Minibinder designs against a bacterial DUF503 domain-containing protein

Target sequence: MVVGCLELTLAIPASSLKEKRSVVKRVLERARNRFNVSTAEVELNDDPRRAKLGIVAVSNDGPFVNSVLDKVLDFVEDDTLGRAEVIESKLELVHV

Starting binder sequence: SSLFEELREELREVVEDPDDDEDAFLQKVNKIIAKFMPKLFGGGGSSGSQAVAFRLLLRIVTRYLRRIRRKLERRRRRQ

Modelled complex:
């Protein structure tokens, strides 16, 4: 069994914290709707220009989890084009 | 309190289900994670406490997945 964790850092050139949170909320909701993953903003919540996102999936198939999380990264980059930039990503797999 | 205690209780109930197969266990765990992540992080807490909360979430999930794995291993040995 595998716990997959993708952490993404976004740079968001928003004019306010409210606008930043709207960008983050939209992409996280759309990712949850498209993929069998759980998502949240897990750090930098009060930073008006950056967000750190946590994405989690659990499966019996490590290559599958890795593939899904890679697709989530691609989706986030595409869905936020023009509103945010992924400036850092980290993928971890914990085999149990 | 109590979001982490609720999380642990729901995961415990999954492990204790006598009839689930591996796919059913994993689907239930994923649904529980999806339920609790917005609750744990939706309140606008400080960045430091949320980073700790995220790592604790992952540690708890990993612990209960190990219990599910041991349960499934015991079933295989009895077949």
């Amino acid at each position: 069994m595998v716990v997959g964790c993708l952490e993404l850092t976004l740079a968001i050139p928003a004019s306010s914290l409210k606008e930043k949170r709207s960008v983050v909320k939209r992409v996280l909701e759309r990712a949850r709707n498209r993929f069998n993953v759980s998502t949240a903003e897990v750090e930098l919540n009060d930073d008006p220009r950056r967000a750190k996102l946590g994405i989690v999936a659990v499966s019996n198939d490590g290559p599958f989890v890795n593939s899904v999380l890679d697709k989530v990264l691609d989706f986030v980059e595409d869905d936020t084009l023009g509103r945010a930039e992924v400036i850092e990503s980290k993928l971890e797999l914990v085999h149990v | 309190s109590s979001l982490f205690e609720e999380l642990r209780e729901e995961l415990r109930e999954v492990v204790e289900d006598p009839d689930d197969d591996e796919d059913a266990f994993l689907q239930k765990v994923n649904k529980i994670i999806a339920k609790f992540m917005p609750k744990l992080f939706g309140g606008g807490g400080s960045s430091g406490s949320q980073a700790v909360a995220f790592r604790l979430l992952l540690r708890i999930v990993t612990r209960y997945l190990r219990r599910i794995r041991r349960k499934l291993e015991r079933r295989r040995r009895r077949q």

All structures here were modeled, so every effect on binding is a prediction and not a measurement.

1. The first design made S47E + L65Y in the starting binder. Binder Ser47, in a loop, had touched target Glu43 and hydrogen-bonded to the backbone of target Leu44 and Asn45; Leu65, in binder helix 3, had rested on target Met1, Val58 and Val96. Predicted binding fell sharply, and the start remained the running best. No reliable complex emerged. Repulsion from target Glu43 or crowding by the tyrosine could have been responsible.

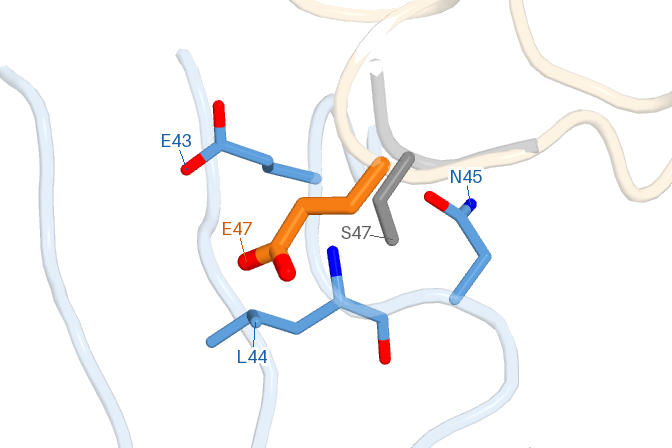
S47E laid onto the earlier pose near target Glu43, Leu44 and Asn45, with the old side chain gray, the new one orange and target residues blue. In every panel, a dashed line is a polar contact in that particular model; the text counts only contacts that most of the models share.

2. M37L + R55Y changed binder Met37, which lay in helix 2 against target Ser38, Thr39, Ala40 and Val56, and binder Arg55, which formed salt bridges with target Glu7 and Glu92 near target Lys90. The pair greatly reduced predicted binding and was dropped. The binder could not be placed with confidence. Tyrosine cannot form those salt bridges, and branched leucine may have fitted less well than flexible methionine.

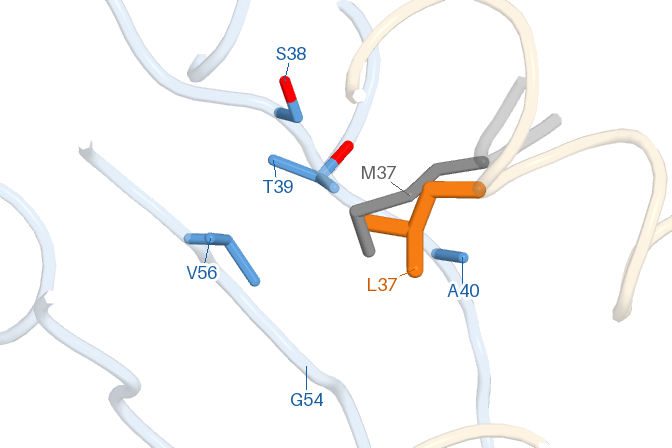
M37L with target Ser38, Thr39, Ala40, Gly54 and Val56.

3. M37F + I68Q replaced the same methionine, on target Ser38 to Ala40 and Val56, along with binder Ile68, which touched target Met1. Predicted binding was far weaker than for the running best. With no dependable pose, a rigid ring at position 37 and lost hydrophobic contact at 68 were both possible causes.

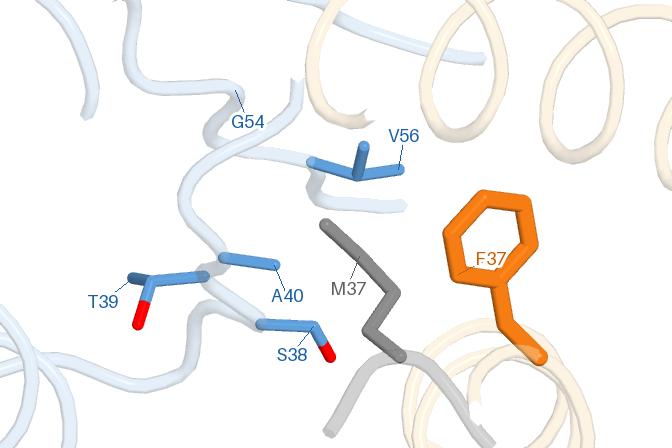
M37F overlaid on the earlier pose, with target Ser38, Thr39, Ala40 and Val56.

4. A51S + L58D altered binder helix 3, where Ala51 shared a backbone hydrogen bond with target Val42 and touched target Glu43, and Leu58 covered target Cys5 and Val56. A large reduction in predicted binding followed, and neither mutation was kept. The binding mode was uncertain. Burying aspartate on a nonpolar surface is costly, making it the likelier cause, although it was not tested alone.

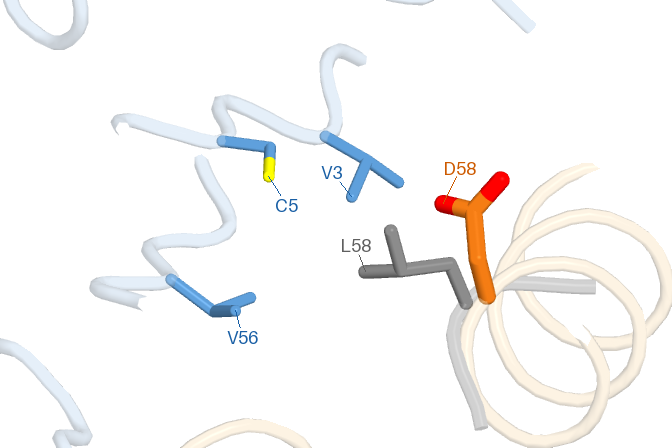
L58D superimposed on the earlier pose, beside target Val3, Cys5 and Val56.

5. N30V + R66M exchanged binder Asn30, which touched target Val58 and hydrogen-bonded to its backbone, and binder Arg66, which leaned on target Val96. Predicted binding dropped steeply, leaving the running best in place. The model gave no trustworthy contacts, but a valine side chain cannot make the asparagine's hydrogen bond, which may have contributed.

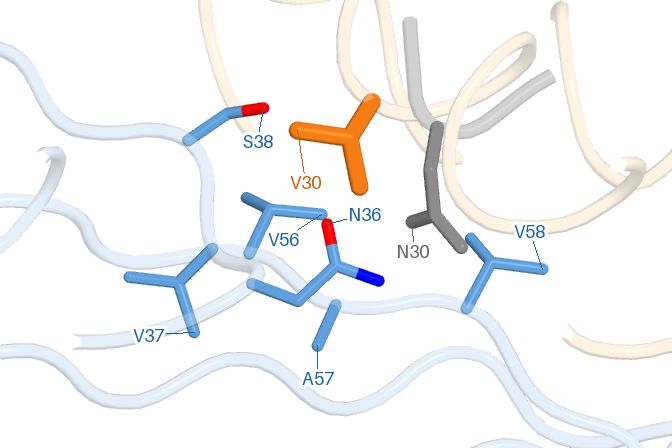
N30V laid onto the earlier pose, with target Asn36 to Ser38 and Val56 to Val58.

6. S49A changed a serine in binder helix 3 that had no consistent contact with the target. Predicted binding was essentially unchanged, and the mutation was not carried forward. Alanine made no lasting contact either, suggesting that the hydroxyl mattered little.

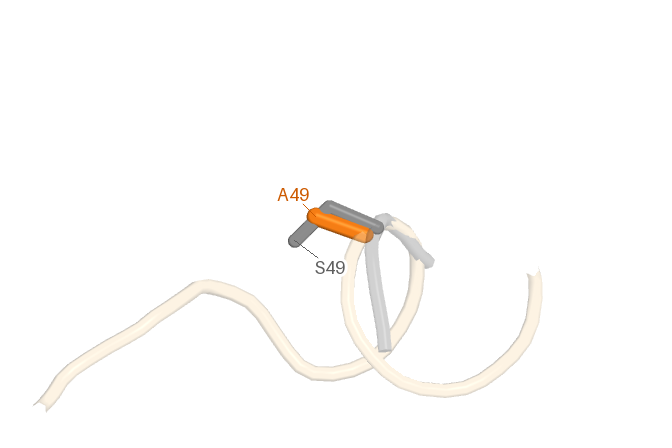
S49A, with no target residue near enough to draw.

7. P38Q + V61I replaced binder Pro38, which had no regular target partner, and binder Val61, which grazed target Val3 and Val58. Predicted binding improved, and this design became the running best. The new residues engaged the target no more than the old ones. Elsewhere, binder Ile33 gained contact with target Val58, while binder Ser47 left target Glu43. Removing proline may have steadied helix 2, or isoleucine may have adjusted the packing; the contacts did not settle this.

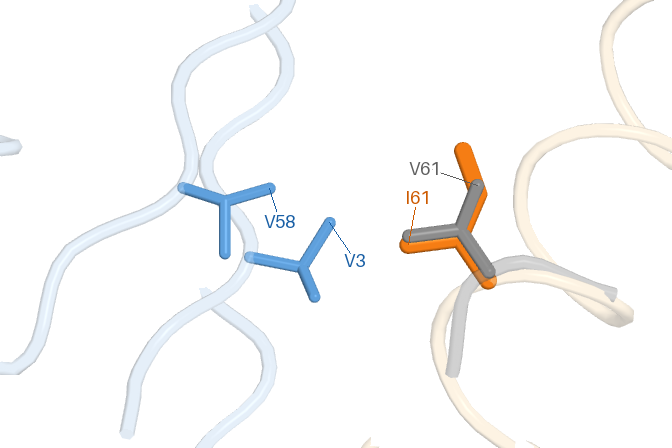
V61I with target Val3 and Val58.

8. I33V shortened a side chain in binder helix 2 that now rested on target Val58. Predicted binding was greatly reduced, so isoleucine stayed. No convincing bound arrangement was found. The mutation removed just one carbon, suggesting that this spot was sensitive to side-chain reach or shape.

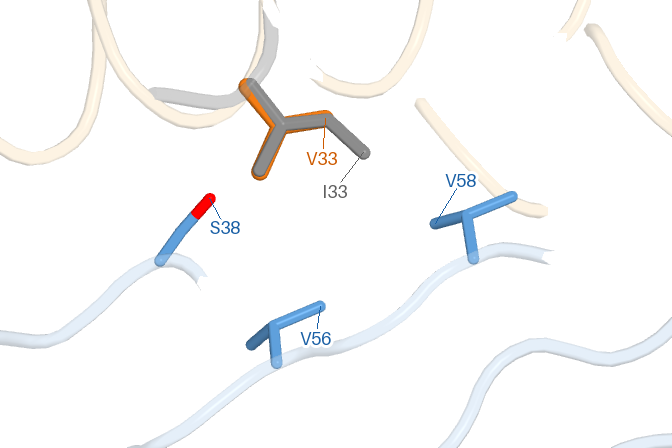
I33V with target Ser38, Val56 and Val58.

9. I33T + R69G changed binder Ile33, on target Val58, and binder Arg69, on target Met1 and Val96. The design reduced predicted binding and was set aside. Binder Thr33 met target Val56 instead, and Gly69 only brushed target Met1. Both smaller residues probably gave up useful packing, but the contacts did not explain why the loss was milder than with I33V alone.

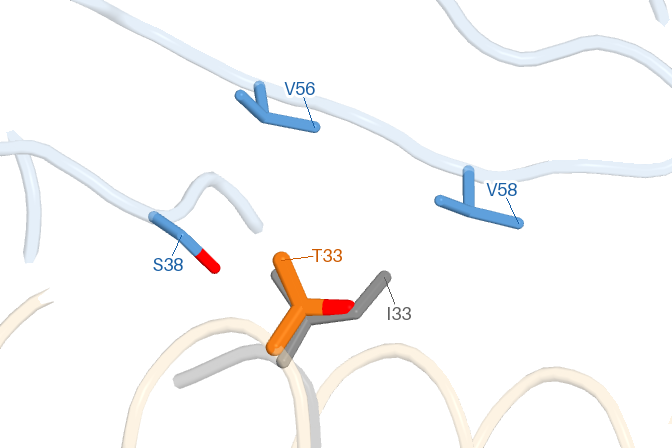
I33T beside target Ser38, Val56 and Val58.

10. N30A + R69Y replaced binder Asn30, hydrogen-bonded to the backbone of target Val58, and binder Arg69, lying against target Met1 and Val96. Predicted binding came out far below the running best. The binder's placement was unreliable. Loss of the asparagine's hydrogen bond was again plausible, though the tyrosine could also have interfered.

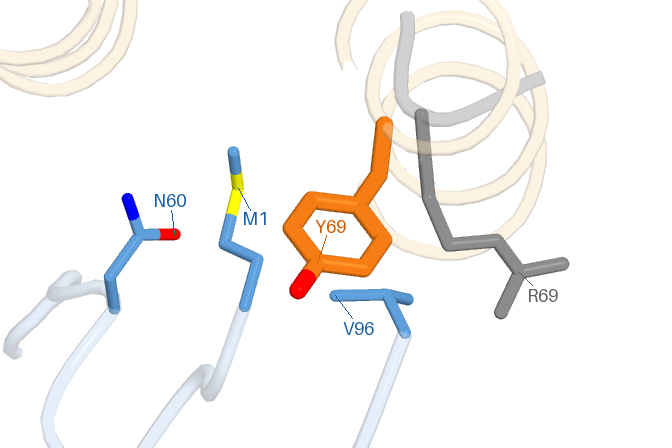
R69Y with target Met1, Asn60 and Val96.

11. S47R + T62Y altered binder Ser47, by then hydrogen-bonded to target Asp46, and binder Thr62, in light contact with target Val3, Val94 and Val96. Predicted binding declined, and the pair was discarded. Arg47 found no stable partner. Tyr62 settled against target Val3 and Val94, but binder Ile33 lost target Val58, and binder Leu58 lost target Cys5 and Val56. The large ring may have propped the helices away from the target's strands.

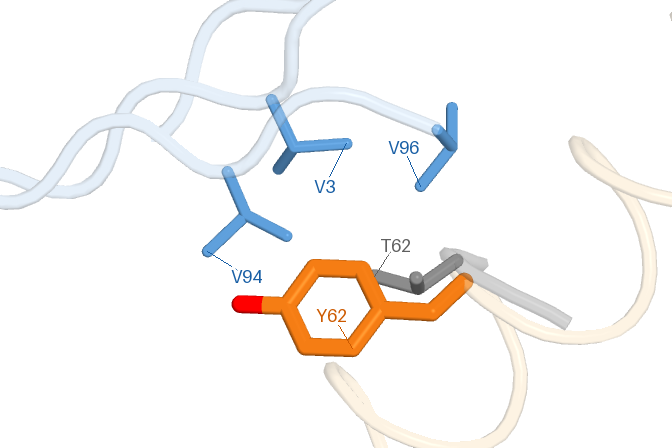
T62Y with target Val3, Val94 and Val96.

12. N30M + L65Y changed binder Asn30, bonded to the backbone of target Val58, and binder Leu65, seated on target Val58 and Val96. The loss in predicted binding was large, and the running best stood. No credible pose was obtained. This echoed the earlier designs that replaced Asn30 or introduced Tyr65, though neither change had been isolated.

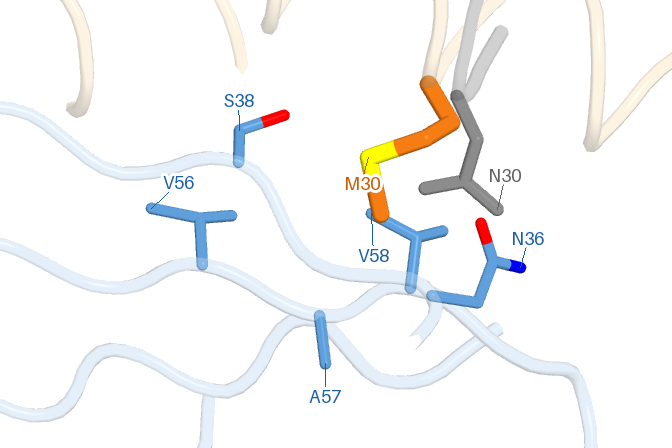
N30M with target Asn36, Ser38 and Val56 to Val58.

13. Q50Y + L65I replaced binder Gln50, which hydrogen-bonded to target Asn45, and binder Leu65, on target Val58 and Val96. Predicted binding was strongly reduced, and neither mutation was retained. Tyr50 touched target Val42 and Asn45 without the hydrogen bond, and Ile65 reached target Met1, Val3, Val58 and Val96. Target Met1 traded binder Phe25 and Arg69 for Glu22 and Ile68. The lost hydrogen bond, or isoleucine's poorer fit in a helix, may have outweighed the broader contact.

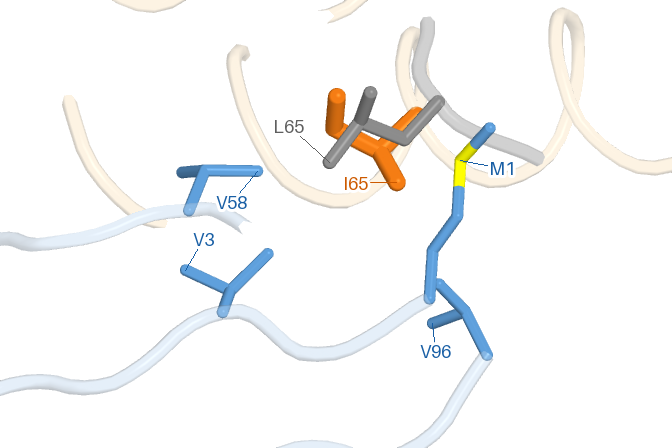
L65I with target Met1, Val3, Val58 and Val96.

14. Q50R + R69Q revisited binder Gln50, bonded to target Asn45, and binder Arg69, against target Met1 and Val96. Predicted binding stayed about level, so the running best was kept. Arg50 hydrogen-bonded to the backbone of target Glu41 and touched target Val42 and Asn45. Gln69 kept only target Met1, which binder Leu65 now also reached. The new hydrogen bond may have compensated for the old one.

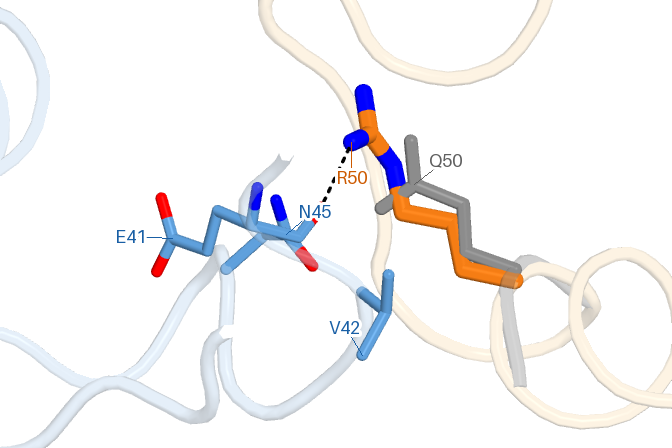
Q50R with target Glu41, Val42 and Asn45.

15. E22P + L65M changed binder Glu22, which touched target Asn60, and binder Leu65, on target Val58 and Val96. An improvement in predicted binding made this the running best. Pro22 still met target Asn60, while Met65 lay across target Met1, Val3 and Val58. Binder Ile61 closed onto target Val3, and binder Leu26 lost target Met1. Unbranched methionine may have followed this nonpolar surface better, or proline may have stiffened the beginning of helix 2; their effects were not separated.

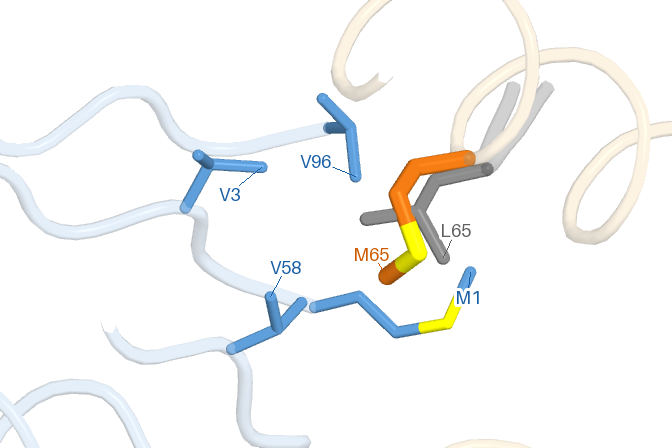
L65M beside target Met1, Val3, Val58 and Val96.

16. F25M replaced a phenylalanine in binder helix 2 that rested against target Met1. Predicted binding improved, and the mutation was kept. Met25 made no persistent target contact, but binder Leu26 and Ile68 regained target Met1. Binder Arg69 left that residue, and binder Pro22 left target Asn60. The benefit was probably indirect, with removal of the ring letting target Met1 settle against other side chains.

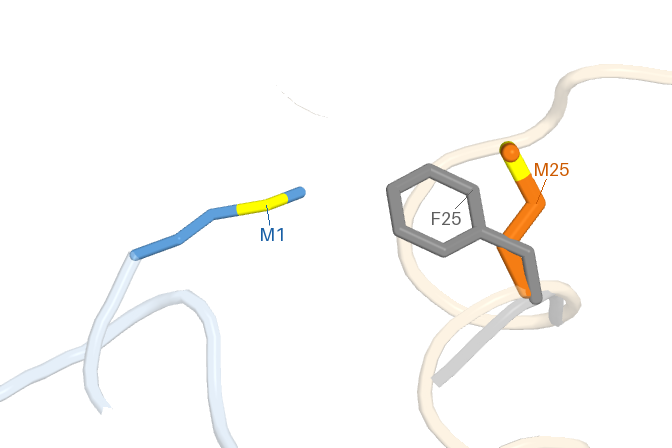
F25M with target Met1.

Design 16 was the best overall, carrying E22P + F25M + P38Q + V61I + L65M. Its predicted binding was greatly improved over the start, and its interface was modeled with confidence.

Final binder sequence: SSLFEELREELREVVEDPDDDPDAMLQKVNKIIAKFMQKLFGGGGSSGSQAVAFRLLLRIITRYMRRIRRKLERRRRRQ

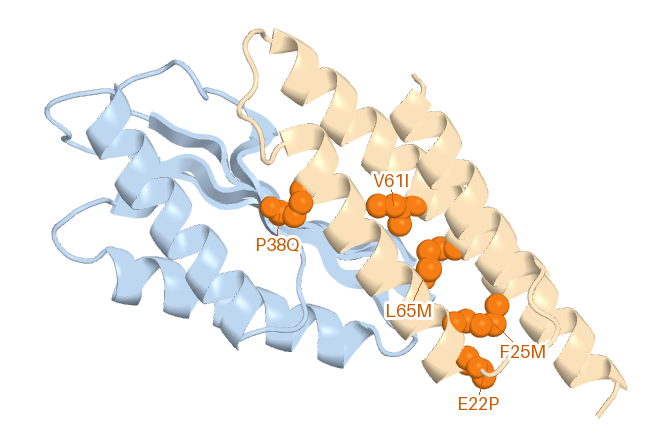
The final complex, with the target pale blue, the binder pale orange and side chains that differ from the start as orange spheres.

The predictions favored helices laying closely fitted nonpolar side chains across the target's strands. In binder helix 2, Leu26, Val29, Ile33, Met37 and Phe41 covered a surface running from target Met1 through Val58 and Val56 to Ala40 and Val42. In helix 3, Phe54 and Leu58 covered target Cys5 and Val56, while Ile61, flexible Met65 and Ile68 shared the patch around target Met1 and Val3. Of these, only Ile33 was tested alone, and several were never varied.

The favored polar contacts joined binder Asn30 to the backbone of target Val58, binder Gln38 to the backbone of target Thr39, and binder Arg55 to target Glu7. Binder position 50 appeared to suit a flexible hydrogen-bond donor, and the backbones of binder Ala34 and Ala51 bonded to target Ser38 and Val42.

The predictions argued against shortening binder Ile33 and preferred methionine to phenylalanine at 25. Less directly, through paired mutations, they disfavored replacing binder Asn30 or Met37, placing a charge at 47 or 58, and introducing tyrosine at 50, 55, 62, 65 or 69.